Side-chain choices for a nanobody against a Flavobacteriales monooxygenase

The starting design is a nanobody (VHH) that sits against antibiotic biosynthesis monooxygenase from Flavobacteriales, using its CDR2 and CDR3 loops and part of its framework.

Starting design: EVQLLESGGGLVQPGGSLRLSCAASGFTLYDYDMSWVRQAPGKGPEWVSGISAGSNTIYYARSVKGRFTISRDNSKNTLYLQMNSLRAEDTAVYYCARVKFIFSGGVLQIPIVYRGQGTLVTVSS

Target: MLLRVVKMEFHPSNVKAFDSLFDRIHARIESMPGCHQVLLLHGQGVGAVRTTLSWWEDEIDLEAYRKSELFGEIWPKTKALFSAPPVAWSSAWPESEPFQVLNEG

Backbone model:
């Protein structure tokens, strides 16, 4: 399994537009072949940073998404909102449970 | 004062359904990341489902996706978890929680900021 991370920085005036876009398209991304889950994380301290975590069965599935009509619809709209170039990477997903619930934050 | 009060737990047979409720007071649910977290006997806490602050984006753990439905009623300041097709492994105390999501070192950490006392769900023949 593959984890894809995309860290995005927005102009403060654009972050609500991104959050609204993500809310509309989240389920559609999760319905893509080989997609297990997509989470949106808010940046700490600064409200204009957003990070998506997406889990894919295989790199082939992620590449098919990146070539899809859905990605072609979403990415130009998202890119137009950035205040800085995004940082993105992929890594292998370990078999262990990477979700760690903490009783106090 | 922030309070979260879970209810709706009980004993149910495998394949059955339950609806959990969480009444929040002292804050507006819509403004915070809210989750259901469960803890089975002798095990650590497990994140089940979440709903994002200020939006309708909904998340599920893979173990419950397709069986559980989280929802929020802003007029009642109440969070819900509809649990269908229940299995023995769903037996746990279920907590309603205000949480944060932090990704660090390849791990998704989910600090609990506030939680209720929990409601017990037992799935048994």
């Amino acid at each position: 399994m593959l984890l894809r991370v995309v860290k995005m920085e927005f102009h403060p005036s654009n972050v609500k537009a991104f959050d609204s876009l993500f809310d509309r398209i989240h389920a559609r991304i999760e319905s893509m072949p080989g997609c297990h889950q997509v989470l949106l994380l808010h940046g700490q301290g600064v409200g204009a940073v957003r990070t998506t975590l997406s889990w894919w069965e295989d790199e082939i599935d992620l590449e098919a998404y990146r070539k899809s009509e859905l990605f072609g619809e979403i990415w130009p709209k998202t890119k137009a909102l950035f205040s800085a170039p995004p940082v993105a990477w992929s890594s292998a997903w370990p078999e262990s449970e990477p979700f760690q619930v903490l009783n106090e934050g | 004062e922030v309070q979260l009060l879970e209810s709706g737990g009980g004993l149910v047979q495998p394949g059955g359904s339950l609806r959990l409720s969480c009444a929040a007071s002292g804050f507006t649910l819509y403004d915070y990341d809210m989750s259901w977290v469960r803890q089975a006997p002798g095990k650590g806490p497990e994140w089940v489902s979440g709903i994002s602050a200020g939006s309708n984006t909904i998340y599920y753990a893979r173990s419950v996706k397709g069986r559980f439905t989280i929802s929020r009623d802003n007029s009642k300041n109440t969070l819900y978890l509809q649990m269908n097709s229940l299995r023995a492994e769903d037996t746990a105390v279920y907590y309603c929680a205000r949480v944060k999501f932090i990704f660090s070192g390849g791990v998704l950490q989910i600090p609990i900021v506030y939680r209720g006392q929990g409601t017990l769900v037992t799935v048994s023949s």

Numbering runs sequentially along each chain, with no antibody scheme. In CDR2, Thr57 and Tyr59 meet the target helix bearing Asp23 and His26, and Tyr59 also reaches a nearby strand. In CDR3, Phe101, Phe103 and Leu108 cover hydrophobic target strands, while the backbone of Leu108, Ile110 and Ile112 hydrogen-bonds to target Gln100 and Leu102. All structures and binding outcomes here are computed predictions, not measurements.

Each candidate makes one replacement in the baseline, the best binder so far.

1. Problem: Would you expect p.Ile112His in CDR3 to loosen the binder's hold? Solution: Yes, the predicted hold is far looser. Ile112 rests against target Val101 and shares a backbone hydrogen bond with target Leu102. The histidine candidate has no reliable pose, so a poor match between polar ring and hydrophobic neighbour is only an inference.

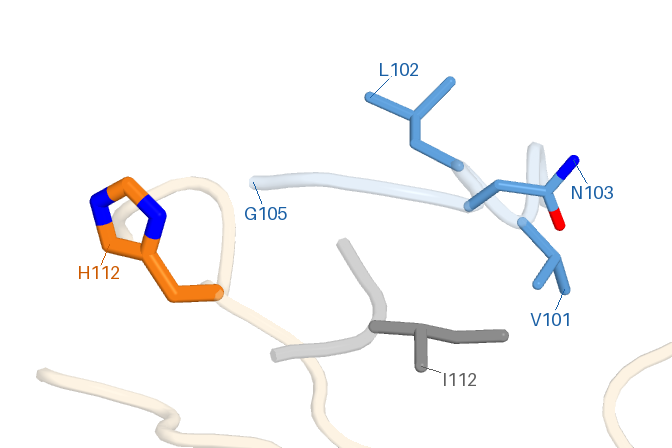
p.Ile112His overlaid on the baseline pose near target Val101 and Leu102, with the old side chain gray, the new one orange and target residues blue. The close-ups each come from a single predicted structure, whose polar contacts are dashed; a bond that most other predictions lack is treated as absent in the text.

2. Problem: Suppose someone swaps in p.Leu108Tyr in CDR3. Would that be an upgrade for binding? Solution: No, it is a large predicted downgrade. Leu108 nestles among target Leu41, Leu53 and Phe99. With tyrosine the binder cannot be placed confidently, perhaps because this hydrophobic space cannot accept a larger, hydroxyl-tipped ring.

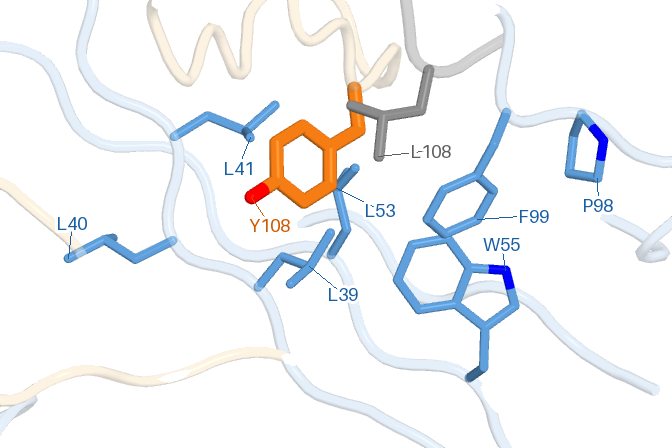
p.Leu108Tyr overlaid on the baseline pose among target Leu41, Leu53, Trp55 and Phe99.

3. Problem: If we swap in p.Ile58Thr in CDR2, does the binder hold on any differently? Solution: Yes, it is predicted to hold on better, and this becomes the baseline. Both residues only graze target His26, while binder Thr57 loses contact with target Phe22 and binder Leu108 with target Leu41. These contacts do not explain the gain.

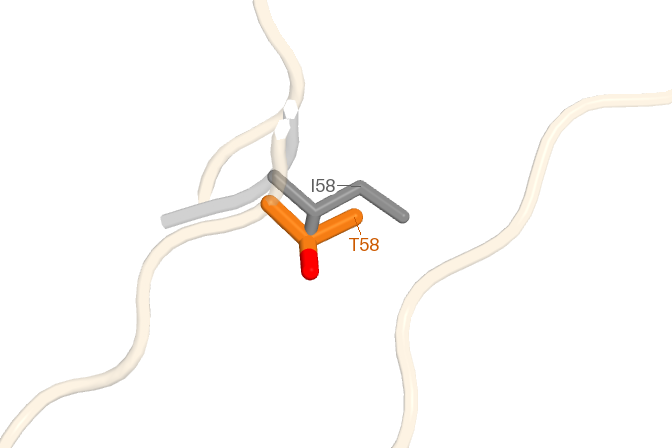
p.Ile58Thr, with no target residue near enough to draw.

4. Problem: Would you expect p.Phe103Ile in CDR3 to loosen the hold? Solution: Yes, the modelled hold loosens greatly. Phe103 spans target Leu3, Val5, Leu41 and Leu53, of which isoleucine reaches only Val5 and Leu53. Elsewhere, some contacts form, but binder Lys65 loses its hydrogen bond to target His36. The broad ring probably covers this patch as a smaller side chain cannot.

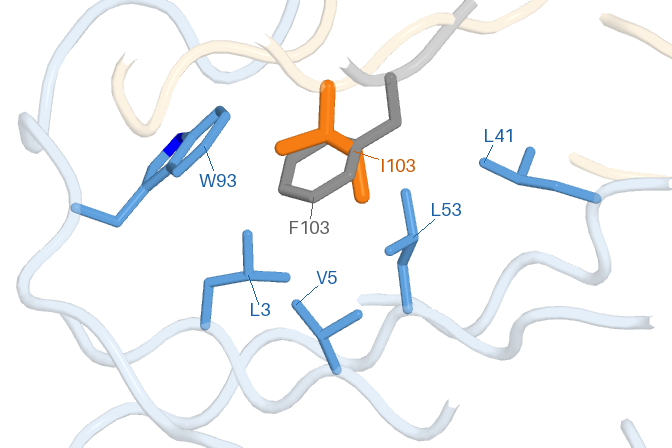
p.Phe103Ile with target Leu3, Val5, Leu41, Leu53 and Trp93.

5. Problem: Suppose we try p.Ile110Phe in CDR3. Is that an upgrade? Solution: No, it is a steep downgrade in predicted binding. Ile110 lies against target Phe99 and pairs its backbone with target Gln100. Phenylalanine yields no dependable pose. It is hydrophobic too, so size or shape is the likelier difficulty.

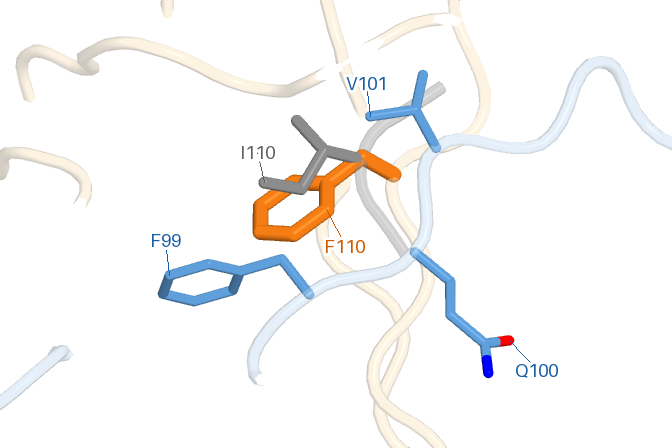
p.Ile110Phe beside target Phe99, Gln100 and Val101.

6. Problem: With p.Ile110Tyr, does the binder hold on any differently? Solution: Yes, it is predicted to lose much of its hold. Isoleucine's contacts with target Phe99 and Gln100 again give way to an uncertain placement. Adding a hydroxyl does not rescue the ring, which suggests that bulk is the shared obstacle.

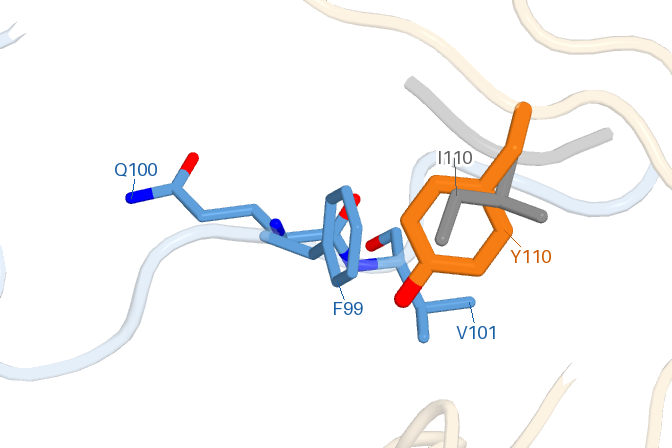
p.Ile110Tyr beside target Phe99, Gln100 and Val101.

7. Problem: Would you expect p.Phe101Ile in CDR3 to loosen the hold? Solution: Yes, the computed hold loosens. Phe101 touches target Leu39 in this baseline, while isoleucine touches both Leu39 and Leu41. The contacts alone do not account for the loss, though a flat ring may fit these leucines better.

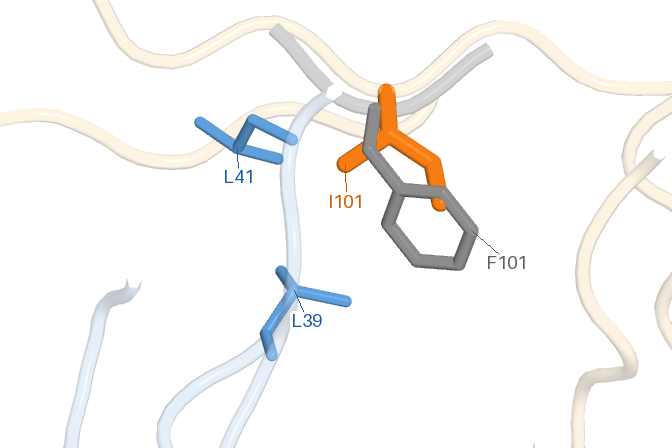
p.Phe101Ile with target Leu39 and Leu41.

8. Problem: Suppose someone swaps in p.Thr58Lys in CDR2. Would that be an upgrade? Solution: Yes, it is a predicted upgrade, and Lys58 joins the baseline. Like threonine, lysine merely brushes target His26, so no new contact explains it. The progression from isoleucine through threonine to lysine suggests that this peripheral position prefers a water-friendly side chain.

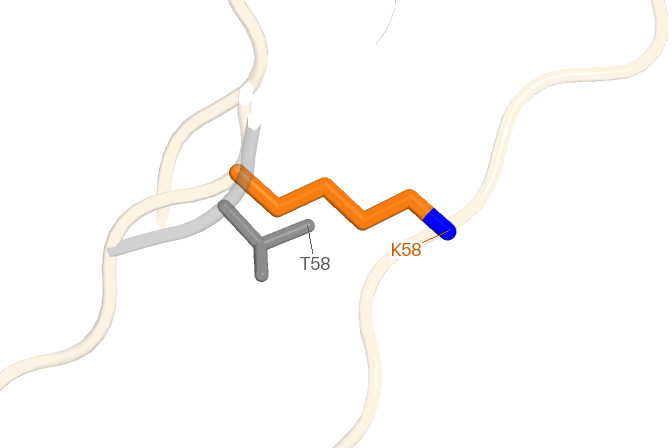
p.Thr58Lys, with no target residue within drawing range.

9. Problem: If we swap in p.Val107Pro in CDR3, does the hold change? Solution: Yes, the predicted hold falls sharply. Val107 hardly meets target Gln100, yet proline leaves the binder without a trustworthy pose. Proline restricts the backbone and lacks an amide hydrogen, so it may distort the adjoining stretch that pairs with the target.

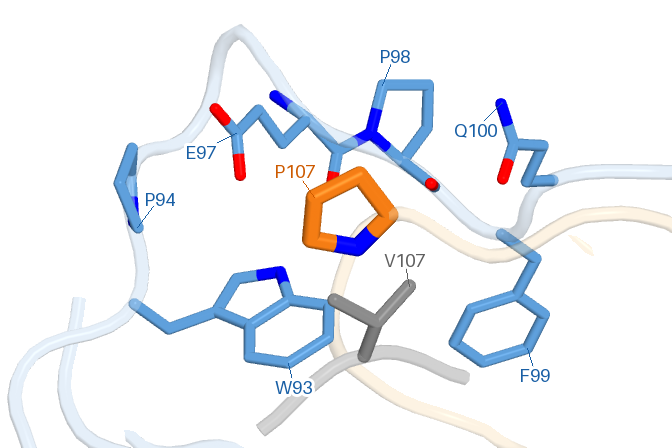
p.Val107Pro overlaid on the baseline pose near target Trp93, Pro98, Phe99 and Gln100.

10. Problem: Would you expect p.Ile110Leu to loosen the hold? Solution: Yes, it is predicted to loosen. Here Ile110 contacts target Phe99 and Val101 and bonds to the backbone of target Gln100 and Leu102. Leucine keeps only the Phe99 contact, and binder Leu108 and Ile112 lose their backbone bonds too. Isoleucine branches next to the backbone, which favors extended strands and may keep this segment aligned.

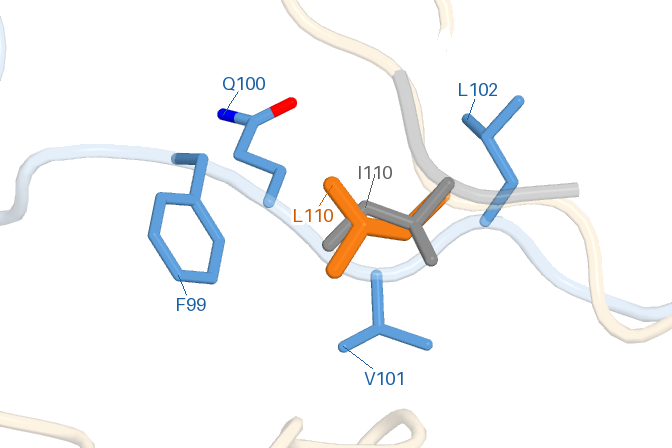
p.Ile110Leu with target Phe99, Gln100, Val101 and Leu102.

11. Problem: Suppose we try p.Asn56Asp in CDR2. Is that an upgrade? Solution: No, it is a modelled downgrade. Both residues make only glancing contact with target Asp23. Their shapes are similar, so repulsion between the two aspartates is a plausible cause.

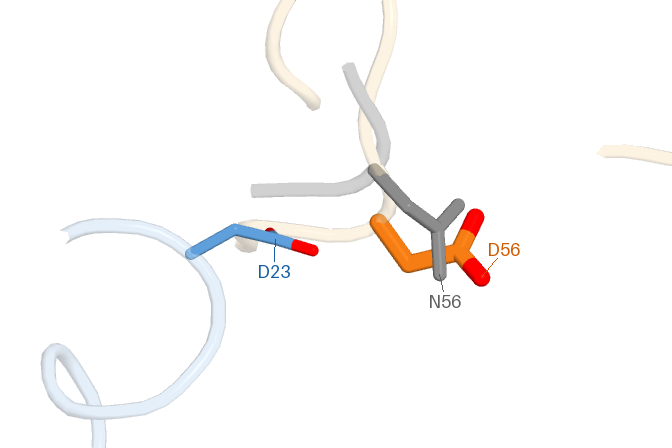
p.Asn56Asp near target Asp23.

12. Problem: With p.Ala53Leu in CDR2, does the binder hold on any differently? Solution: Yes, the predicted hold improves, and the baseline now carries Leu53 alongside Lys58. Alanine scarcely reaches target His42, whereas leucine settles against it. The longer side chain probably fills spare room beside the histidine ring.

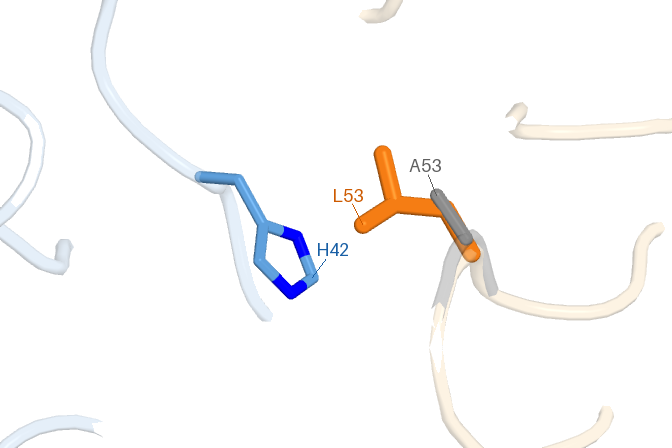
p.Ala53Leu next to target His42.

13. Problem: Would you expect p.Asp33Glu in CDR1 to loosen the hold? Solution: No, the computed hold is about the same, and the baseline keeps Asp33. Aspartate has no consistent target contact, while the longer glutamate hydrogen-bonds to target His42. That bond may only repay the cost of shedding water and ordering a flexible side chain.

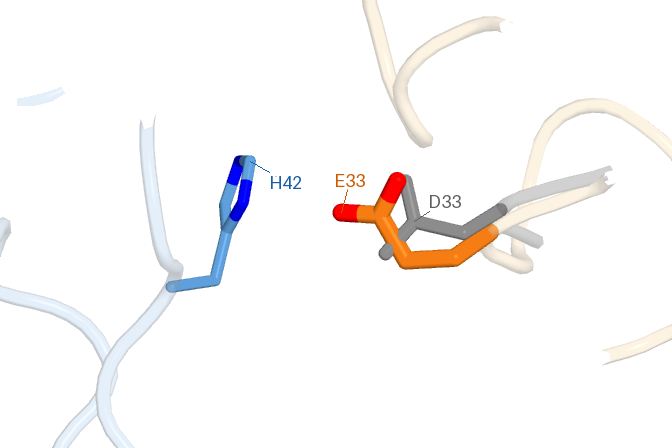
p.Asp33Glu next to target His42.

14. Problem: Suppose someone swaps in p.Pro111Trp in CDR3. Would that be an upgrade? Solution: No, the prediction is more of a wash, so Pro111 stays. Proline leans on target Leu102, whereas tryptophan lies along target Asn103, Glu104 and Gly105. Among other shifts, binder Arg62 gains contacts with target Ser96 and Glu97, but binder Ile110 loses its backbone bond to target Gln100. The gains and losses appear to cancel.

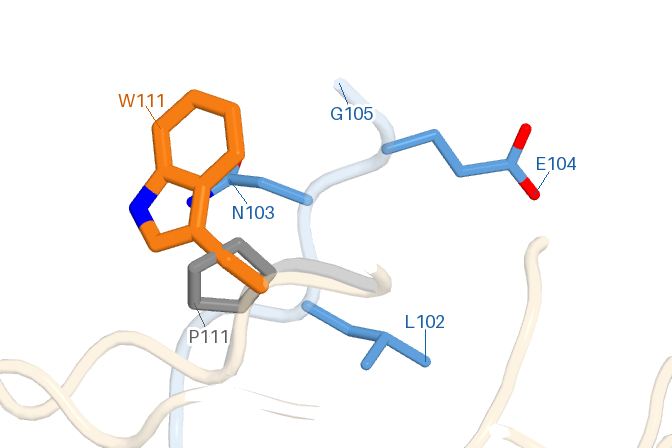
p.Pro111Trp with target Leu102, Asn103, Glu104 and Gly105.

15. Problem: If we swap p.Ile110Tyr into the present baseline, does the hold change? Solution: Yes, the modelled hold is far weaker. This time there is a pose to inspect: tyrosine contacts target Phe99, Gln100 and Val101, keeping isoleucine's backbone bond to Leu102 but losing the one to Gln100. The ring seems to add contact at the expense of strand pairing.

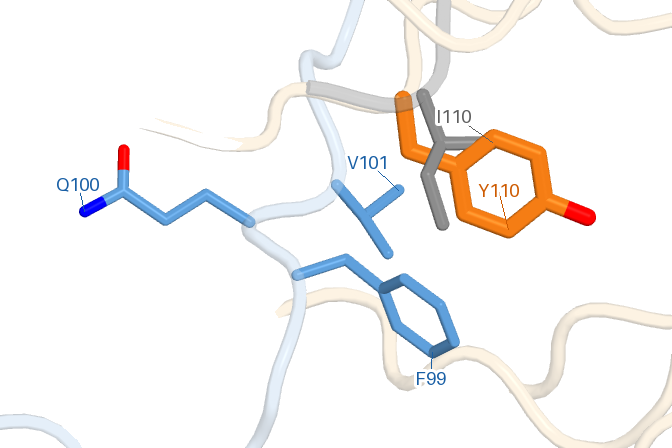
p.Ile110Tyr with target Phe99, Gln100 and Val101.

16. Problem: Would you expect p.Phe101Arg to loosen the hold? Solution: Yes, the predicted hold loosens severely. Phe101 now presses on target Leu39 and Leu41, while arginine only skims that strand. A charge probably suits this hydrophobic surface poorly, consistent with the milder loss for isoleucine.

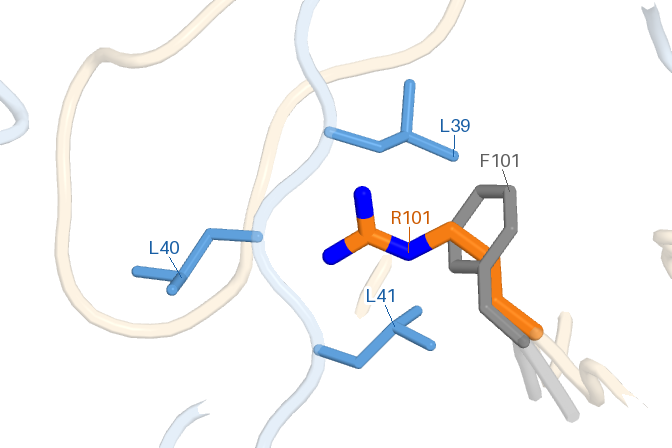
p.Phe101Arg near target Leu39, Leu40 and Leu41.

17. Problem: Suppose we try p.Ile112Phe. Is that an upgrade? Solution: No, it is a computed downgrade. Phenylalanine retains the contact with target Val101 and adds Asn103, but gives up the backbone bond to Leu102. Bonds from binder Leu108 to target Gln100 and binder Tyr60 to target Gln37 also disappear. Together with histidine, this suggests that rings fit the paired strand less well than isoleucine.

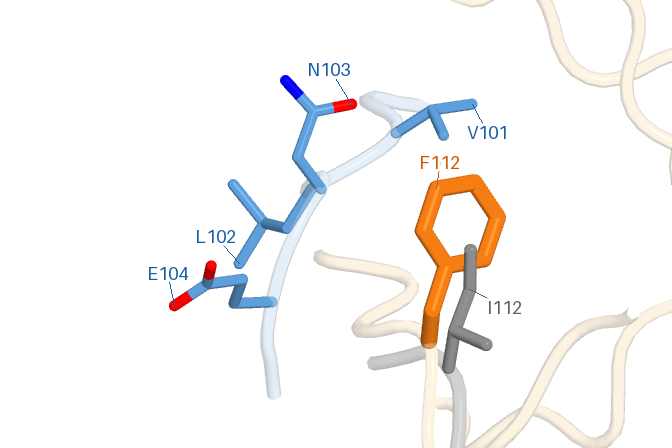
p.Ile112Phe with target Val101, Leu102, Asn103 and Glu104.

The best design in the series differs from the start by p.Ala53Leu and p.Ile58Lys. Its predicted binding is far better than the start's, and its interface is modelled with moderate confidence.

Final design: EVQLLESGGGLVQPGGSLRLSCAASGFTLYDYDMSWVRQAPGKGPEWVSGISLGSNTKYYARSVKGRFTISRDNSKNTLYLQMNSLRAEDTAVYYCARVKFIFSGGVLQIPIVYRGQGTLVTVSS

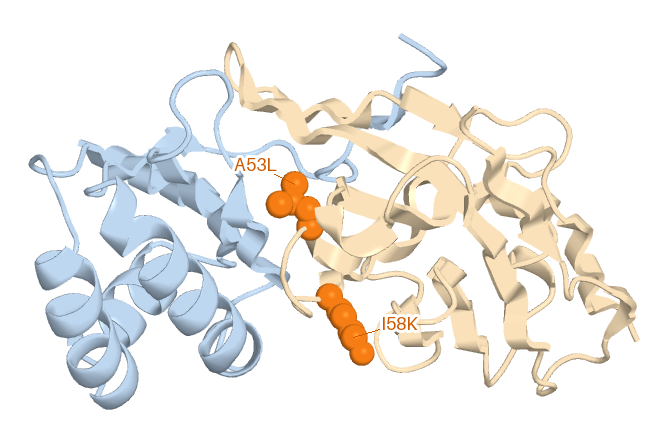
The final complex, with the target pale blue, the binder pale orange and the side chains from p.Ala53Leu and p.Ile58Lys as orange spheres.

What does this target want from a binder? The predictions favor a CDR3 that pairs its backbone with target Gln100 and Leu102, with leucine at binder position 108 and isoleucine at 110 and 112. They favor phenylalanine at 101 and 103 to cover the target's hydrophobic strands. In CDR2 they prefer leucine at 53, against target His42, and a polar residue at 58, with lysine the best tried. Binder Thr57 and Tyr59, and the salt bridge from Lys65 to target Glu30, also support the modelled interface, though no candidate tests them.

The predictions argue against rings at binder positions 108, 110 and 112, leucine at 110, proline at 107, isoleucine at 101 or 103, arginine at 101 and aspartate at 56. Above all, they favor preserving the CDR3 backbone pairing over adding contacts that disturb it.